A binder for this site on a NUDIX domain-containing protein from Parvibaculaceae had to complement a chemically mixed surface, where loops and β-strands presented hydrophobic side chains alongside acidic residues and polar backbone groups. Covering such a surface means burying its nonpolar parts while compensating polar groups for the water they lose. A series of nanobody (VHH) variants was ranked against it. All complexes were computed models, and all outcomes were predictions drawn from them rather than measurements.

Target sequence: MWARPKGQAGPNGQAGDIPRVRGLVQPLLWRVLQVGYRLKRLHAALFRPVTLGVRALVRNDEGHVLLIRHTYVPGWFMPGGGVGKDETLEAAVARELHEEAGIRALGDMNLVGAYANFLQLKSDHVLVYEVPHWEEAGPAPHLGFEIAEIGFFPPDALPEGTSPGTRLRIEEALTRRRTTVYW

Starting nanobody sequence: EVQLVESGGRLVRTGGSLRLSCAASGFTGRPIQMGWFRQAPGKEREVVAAISVSDDDTTHASFVKGRFTISRDNAKNTVYLQMNSLKPEDTAVYYCAARQYKKGGGLLMKLYWGQGTQVTVSS

In silico complex, binder last:
């Protein structure tokens, strides 16, 4: 099922009007599955793994900032995502740029800052990298169509629904001034 | 105005075959990627298959691999989904989608959707 195996941001979201059928009825099996789900959530809350995410700050020749809008998540964000096991932070930035925006990073990146994001019982840190050199590479083939729109926007006229964290990180990068350790 | 029009959905028996088509029009150039999604009642929409227009590279979801094949007609901006060995769990509304860069102001890419075509697989 596409609907999401996973990923924090994975497509999905989060509905329903299936007939309320438990088929010919499996009330015990259904309850066992519900208990397993609850135990899994409790395990995650108790252990709270530390995770890393990255965001890419990309500007074009006009100084406009690259933002994306996901199909299933409202709002505009810088391209980015989670860092894989055995993956460097810059490799994750490059991978996410290519996967989400069809952009190939060229040369060195600059770390803008690292920001804590502890909402929803997460223990997550988001690192923002400025990617000053890049080229269009076309989107990588992949299932999902998770990105609905991509565009470059003037930093003083970001699209409606740009997340507050995104606005602040763009402002901090443009002024070279970090104002917080939180996202 | 961009339009995606699906056709070919209907009732078929388990084990049967069906071919869906999706005609794209109104694009200012070729789409860069086209694909098929489906949504069964009470479930989230899920990708079935995708094809890159530039090189015809294809990707299929694991739950349909070997049974469904995406293809396209380069000259007509039309994409097809050949569906073989159909099962009742394939019952869903099937949607065509296309992705294109929009002209102007830098990189702008948008995903467009069709209206959907109903596929029903009976036991």
């Amino acid at each position: 099922m596409w609907a999401r195996p996973k990923g924090q941001a994975g497509p999905n979201g989060q509905a329903g009007d299936i007939p309320r059928v438990r088929g010919l009825v499996q009330p015990l099996l259904w309850r066992v599955l519900q208990v397993g789900y609850r135990l899994k959530r409790l395990h995650a809350a108790l252990f709270r793994p530390v995770t890393l995410g990255v965001r890419a700050l990309v500007r074009n020749d006009e100084g406009h900032v690259l933002l994306i809008r996901h199909t299933y998540v409202p709002g505009w964000f810088m391209p980015g995502g989670g860092v894989g096991k055995d993956e460097t932070l810059e490799a994750a930035v490059a991978r996410e740029l290519h996967e989400e925006a069809g952009i190939r990073a060229l040369g060195d990146m600059n770390l803008v800052g690292a920001y804590a994001n502890f909402l929803q019982l997460k223990s997550d840190h988001v690192l923002v990298y400025e990617v000053p050199h890049w080229e269009e590479a076309g989107p990588a083939p992949h299932l999902g169509f998770e990105i609905a729109e991509i565009g470059f926007f003037p930093p003083d006229a970001l699209p409606e629904g740009t997340s507050p964290g995104t606005r602040l990180r763009i402002e901090e990068a443009l002024t070279r001034r970090r104002t917080t350790v939180y996202w | 105005e961009v339009q995606l029009v699906e056709s070919g959905g209907r009732l078929v028996r388990t084990g049967g075959s069906l071919r869906l088509s999706c005609a794209a029009s109104g694009f200012t150039g070729r789409p860069i990627q086209m694909g098929w999604f489906r949504q069964a009642p009470g479930k989230e929409r899920e990708v079935v298959a995708a094809i890159s227009v530039s090189d015809d590279d294809t990707t299929h979801a694991s739950f349909v691999k070997g049974r469904f094949t995406i293809s396209r007609d380069n000259a007509k901006n039309t994409v097809y989904l050949q569906m073989n060995s159909l099962k009742p769990e394939d019952t869903a509304v099937y949607y065509c989608a296309a992705r294109q860069y929009k002209k102007g102001g830098g990189l702008l890419m948008k995903l467009y959707w069709g209206q959907g075509t109903q596929v029903t697989v009976s036991s």

Residues were numbered sequentially along each chain, without an antibody numbering scheme. In the starting model, CDR3 residues L107, M109 and L111 formed backbone hydrogen bonds with target F152, I150 and A148, respectively. Binder Q33, F37, A50, A97, R99 and L111 surrounded target F145, while binder I32 and Y101 rested against target P139. Each candidate was built on and compared with the current lead, initially this design.

A97F had a negative predicted effect. The CDR3 alanine had lain against target F145, and the phenylalanine candidate could not be placed reliably on the target. A second ring probably did not fit there.

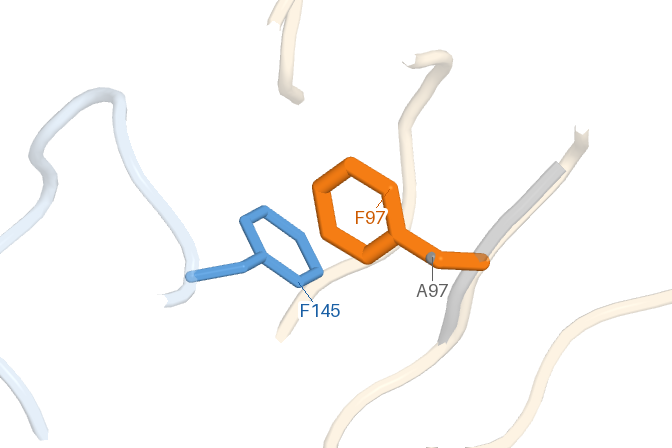
Binder A97F overlaid on the earlier pose near target F145, with the old side chain in gray, the new one in orange and the target in blue. Each close-up shows one of several predicted models, with close polar atoms joined by dashes; the discussion ignores those that don't recur across predictions.

For L111H, the predicted effect was negative. The leucine had touched target F145 and A148, whereas histidine left the binding mode uncertain. Its polar ring was plausibly a poor substitute for an aliphatic chain between these nonpolar groups.

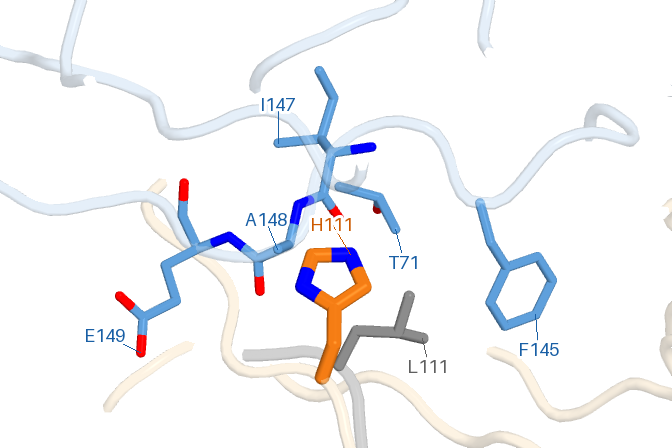
Binder L111H overlaid on the earlier pose, with target T71, F145 and I147–E149.

R99L/M109I gave a negative predicted effect. Binder R99 had contacted target F145 and hydrogen-bonded to the target I147 backbone, a bond unavailable to a leucine side chain, while binder M109 had lain against target I150. No dependable complex emerged, and neither replacement could be blamed individually.

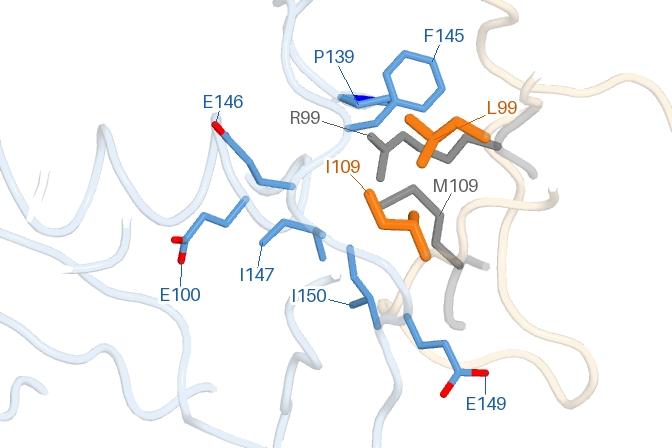
Binder R99L/M109I overlaid on the earlier pose, near target F145, I147 and I150.

I32D, in CDR1, had a strongly positive predicted effect and became the current lead. Aspartate contacted target P139 as isoleucine had, but the binder repositioned. Its R99 gained a hydrogen bond to the target A140 backbone, its Y101 reached target I150, and its L107 left target E136. The benefit may have come from this rearrangement, since the local contact did not explain it.

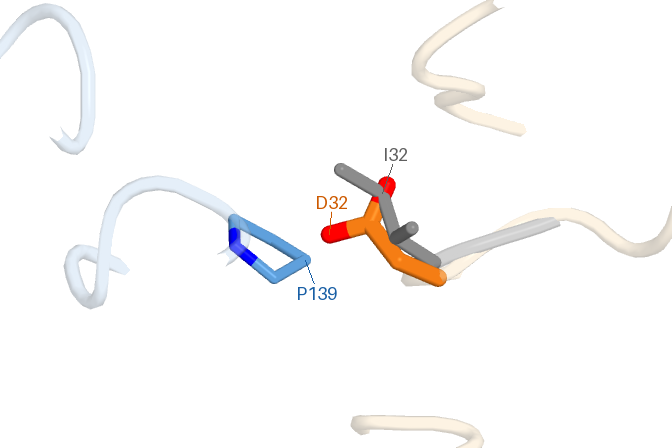
Binder I32D beside target P139, with the previous binder overlaid on the new pose.

With L111Y, the predicted effect was strongly negative. Leucine's fit against target F145 and A148 gave way to a complex that could not be modelled with confidence. Together with the histidine result, this suggested that the position accommodated rigid rings with polar groups poorly.

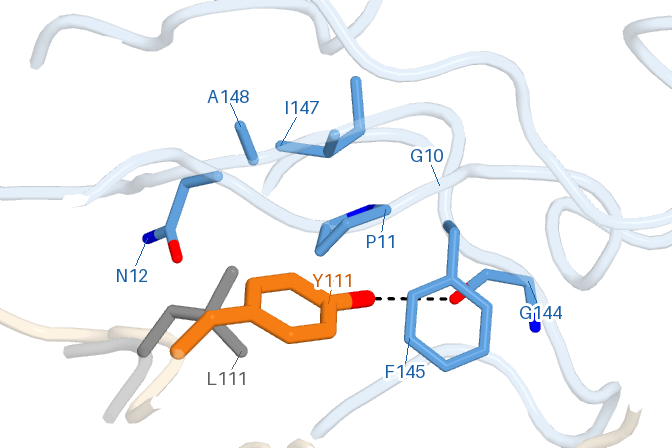
Binder L111Y near target G144, F145, I147 and A148.

The predicted effect of Q33N/M109L was negative. In CDR1, the shorter amide still touched target F145 but lost glutamine's hydrogen bonds to the target H142 and G144 backbone. Binder L109 kept its backbone bond with target I150 but no longer reached target I147. The binder also moved, separating its D32 from target P139 and its Y101 from target I150. Either replacement could have been responsible.

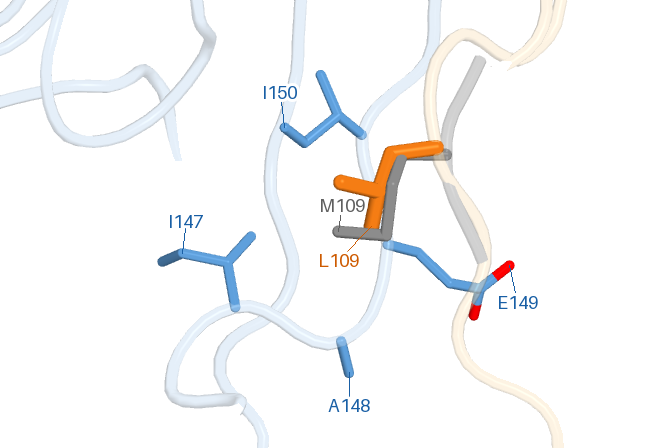
Binder M109L beside target I147–I150.

K110I produced a strongly negative predicted effect. Both CDR3 side chains contacted target E149, but isoleucine offered no positive charge to complement the acid, a likely source of the penalty. In the altered pose, binder Q33 left target F145 and took over from binder R99 in bonding to the target A140 backbone, and binder Y101 lost target I150.

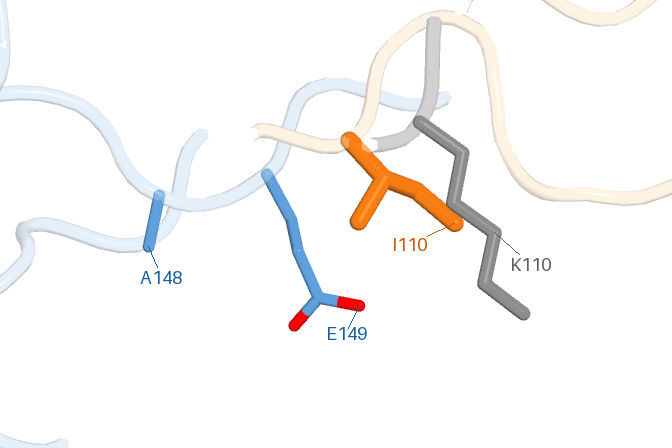
Binder K110I beside target A148 and E149.

S52Y/R99N was strongly positive in its predicted effect, and both replacements were carried forward. In CDR2, serine had only grazed target L143, whereas tyrosine lay against target H142. Binder N99 gave up arginine's bond to the target A140 backbone and merely brushed target G144 and F145. As the pose adjusted, binder D57 hydrogen-bonded to target H142 and binder K103 met target E136. Added aromatic packing and reduced crowding were both plausible contributors, but were not separated.

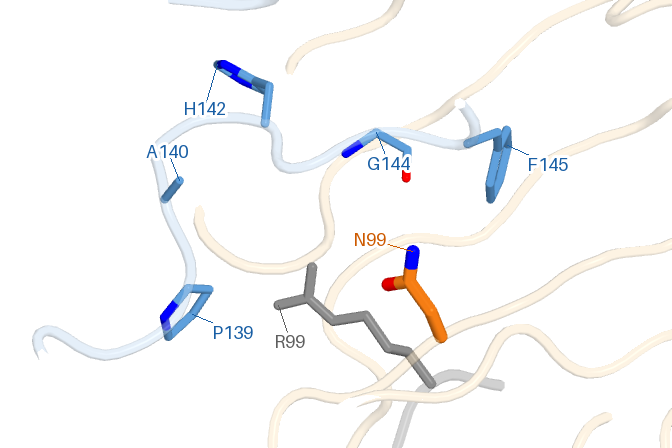
Binder R99N with target P139, A140, H142, G144 and F145.

G106N had a positive predicted effect and joined the current lead. This CDR3 glycine had bonded to target F152 through its backbone. Asparagine preserved that bond, rested against the same residue and added hydrogen bonds to target N60, E62 and H64. An amide, able both to donate and to accept, appeared well matched to this polar cluster.

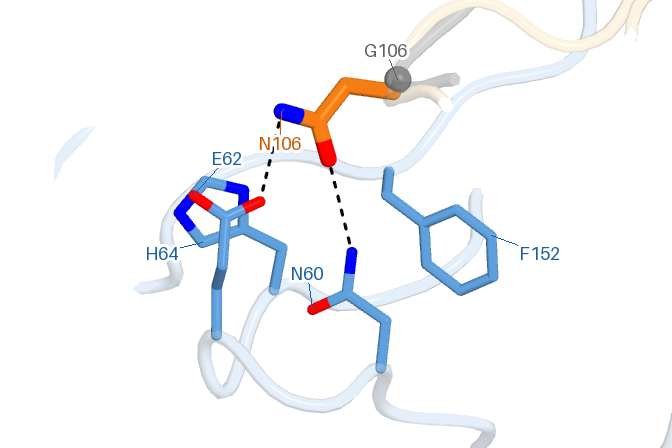
Binder G106N with target N60, E62, H64 and F152.

For N99T, the predicted effect was essentially neutral, and asparagine was retained. Threonine turned a glancing contact with target F145 into fuller packing without evident benefit, suggesting that either small polar residue sufficed.

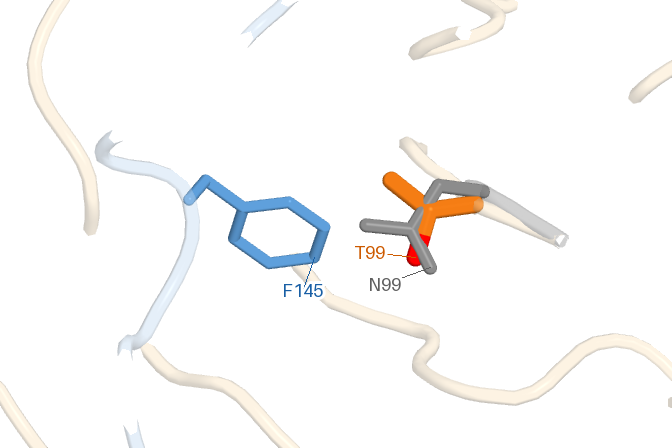
Binder N99T beside target F145.

D57N left the prediction about unchanged and was not adopted. The CDR2 aspartate had lain against target H142, whereas asparagine made no persistent target contact. Neither that contact nor the charge seemed to contribute much.

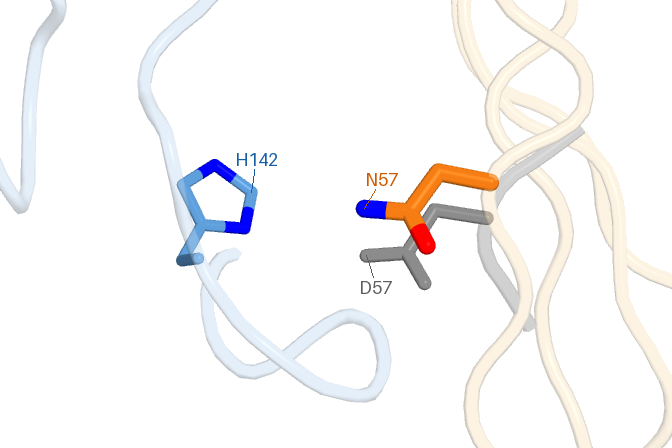
Binder D57N near target H142.

N106L brought a strongly negative predicted effect. Although similar in size to asparagine, leucine could not supply the side-chain hydrogen bonds to target N60, E62 and H64, and the candidate had no reliable placement. The position apparently needed polarity if it carried a side chain.

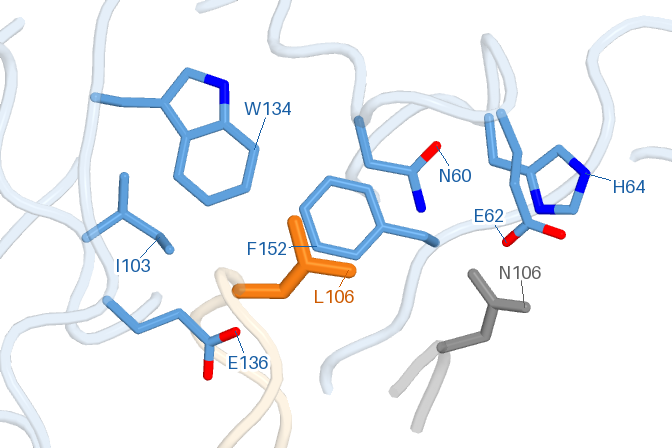
Binder N106L overlaid on the earlier pose, near target N60, E62, H64 and F152.

The predicted effect of G35I was negative. Glycine had scarcely reached target F145, while isoleucine contacted both it and target G144. However, the binder shifted, and its F37 and L111 lost their hold on the target ring. The added bulk seemed to occupy space that the ring needed.

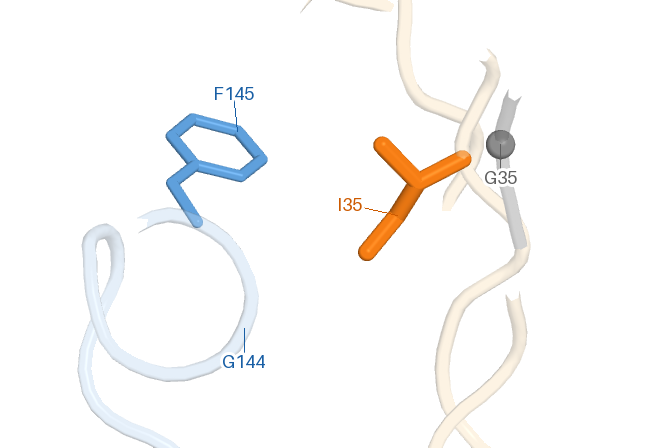
Binder G35I beside target G144 and F145.

With N99F came a strongly negative predicted effect. Phenylalanine engaged target F145 more fully than asparagine had, but binder Y101 lost target I150 and binder N106 lost its bond to target H64. Because threonine had made a similar local contact harmlessly, the ring's bulk was the likelier cause.

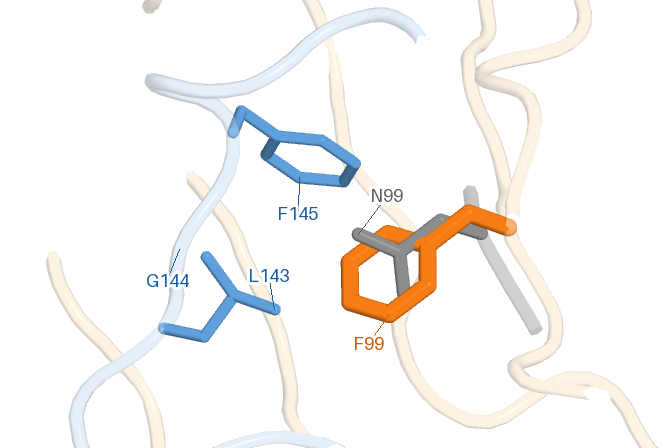
Binder N99F beside target L143, G144 and F145.

D55E/Y101A had a large negative predicted effect. In CDR2, a marginal contact with target H142 disappeared. In CDR3, alanine still touched target P139 but could not span to target I150 as tyrosine had, and the pose changed, parting binder K103 from target E136. Loss of the ring was a plausible cause, although it was not isolated here.

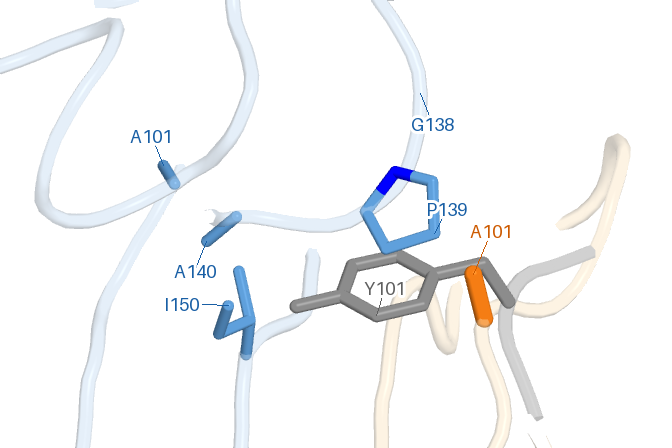
Binder Y101A with target A101, G138–A140 and I150.

For Y101F/N106F, the predicted effect was strongly negative. Binder Y101 had bridged target P139 and I150, binder N106 had bonded to the polar cluster, and the new complex was too uncertain to interpret. Given N106L, losing the amide could have sufficed, so the value of the tyrosine hydroxyl remained unknown.

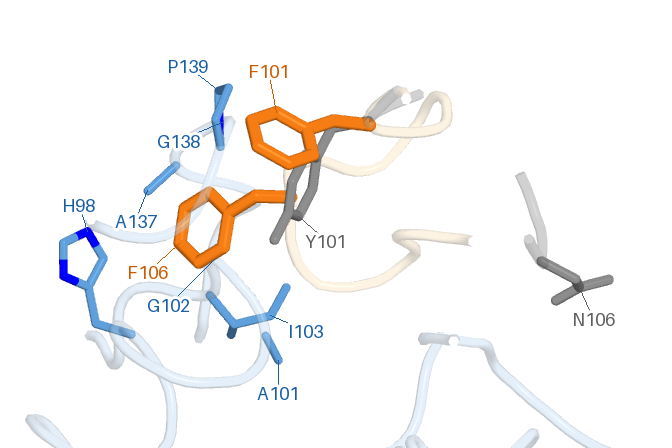
Binder Y101F/N106F overlaid on the earlier pose, near target H98, A101–I103 and A137–P139.

M109N yielded a negative predicted effect. Asparagine preserved the backbone bond and packing with target I150 but lost methionine's contacts with target I147 and A148. A longer, nonpolar side chain probably covered this stretch better.

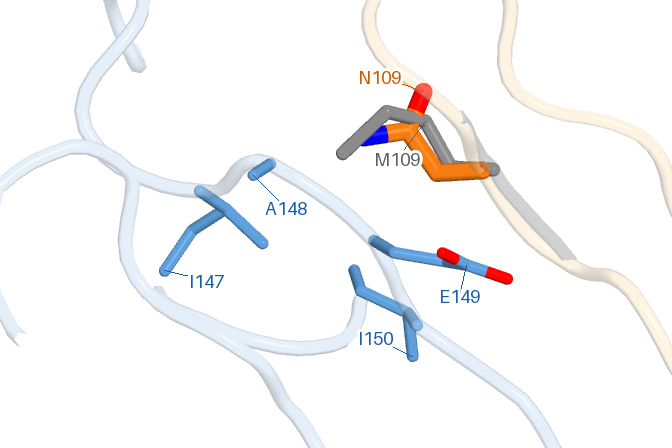
Binder M109N beside target I147–I150.

The predicted effect of Y101P was strongly negative. Proline held neither target P139 nor I150 and found no other lasting partner. The binder moved, its K103 and G104 lost target E136, and its N106 lost the bond to target N60. Besides removing the aromatic ring, proline may have distorted the CDR3 backbone.

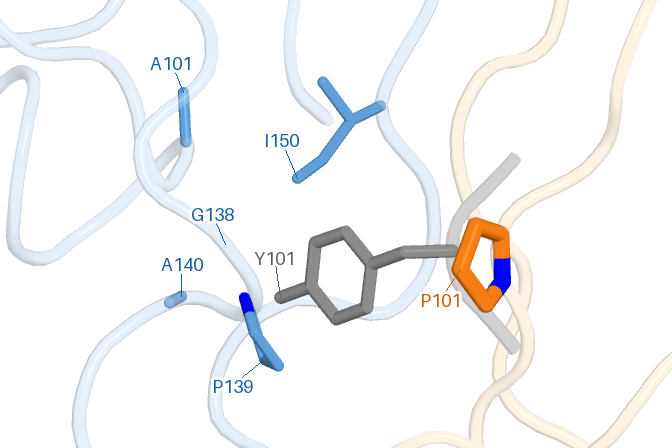
Binder Y101P with target A101, G138–A140 and I150.

The best design overall carried I32D/S52Y/R99N/G106N. It ranked far above the start in predicted binding, and its interface was modelled with confidence.

Final nanobody sequence: EVQLVESGGRLVRTGGSLRLSCAASGFTGRPDQMGWFRQAPGKEREVVAAIYVSDDDTTHASFVKGRFTISRDNAKNTVYLQMNSLKPEDTAVYYCAANQYKKGGNLLMKLYWGQGTQVTVSS

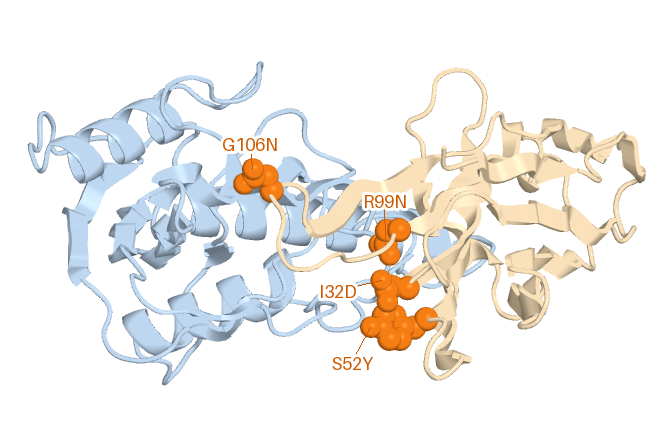
The final complex, with the target in pale blue, the binder in pale orange and side chains that differ from the start as orange spheres.

Taken together, the predictions favored a binder that enclosed target F145 without crowding it. Binder Q33, F37, A50 and L111 lined that pocket, with glycine preferred at position 35, alanine at 97 and a small polar residue at 99. Along the neighboring target strand, CDR3 backbone hydrogen bonds to target A148, I150 and F152 were best accompanied by a long nonpolar side chain at binder 109, lysine at 110 opposite target E149, and leucine at 111.

The predictions also favored an amide at binder 106 for target N60, E62 and H64, tyrosine at binder 101 spanning target P139 and I150, and aspartate over isoleucine at binder 32. Binder Y52 against target H142 was supported only as part of a pair. Replacements to avoid were those that added bulk around target F145, put hydrophobic side chains at binder 106 or 110, or removed the reach of binder 101 or 109.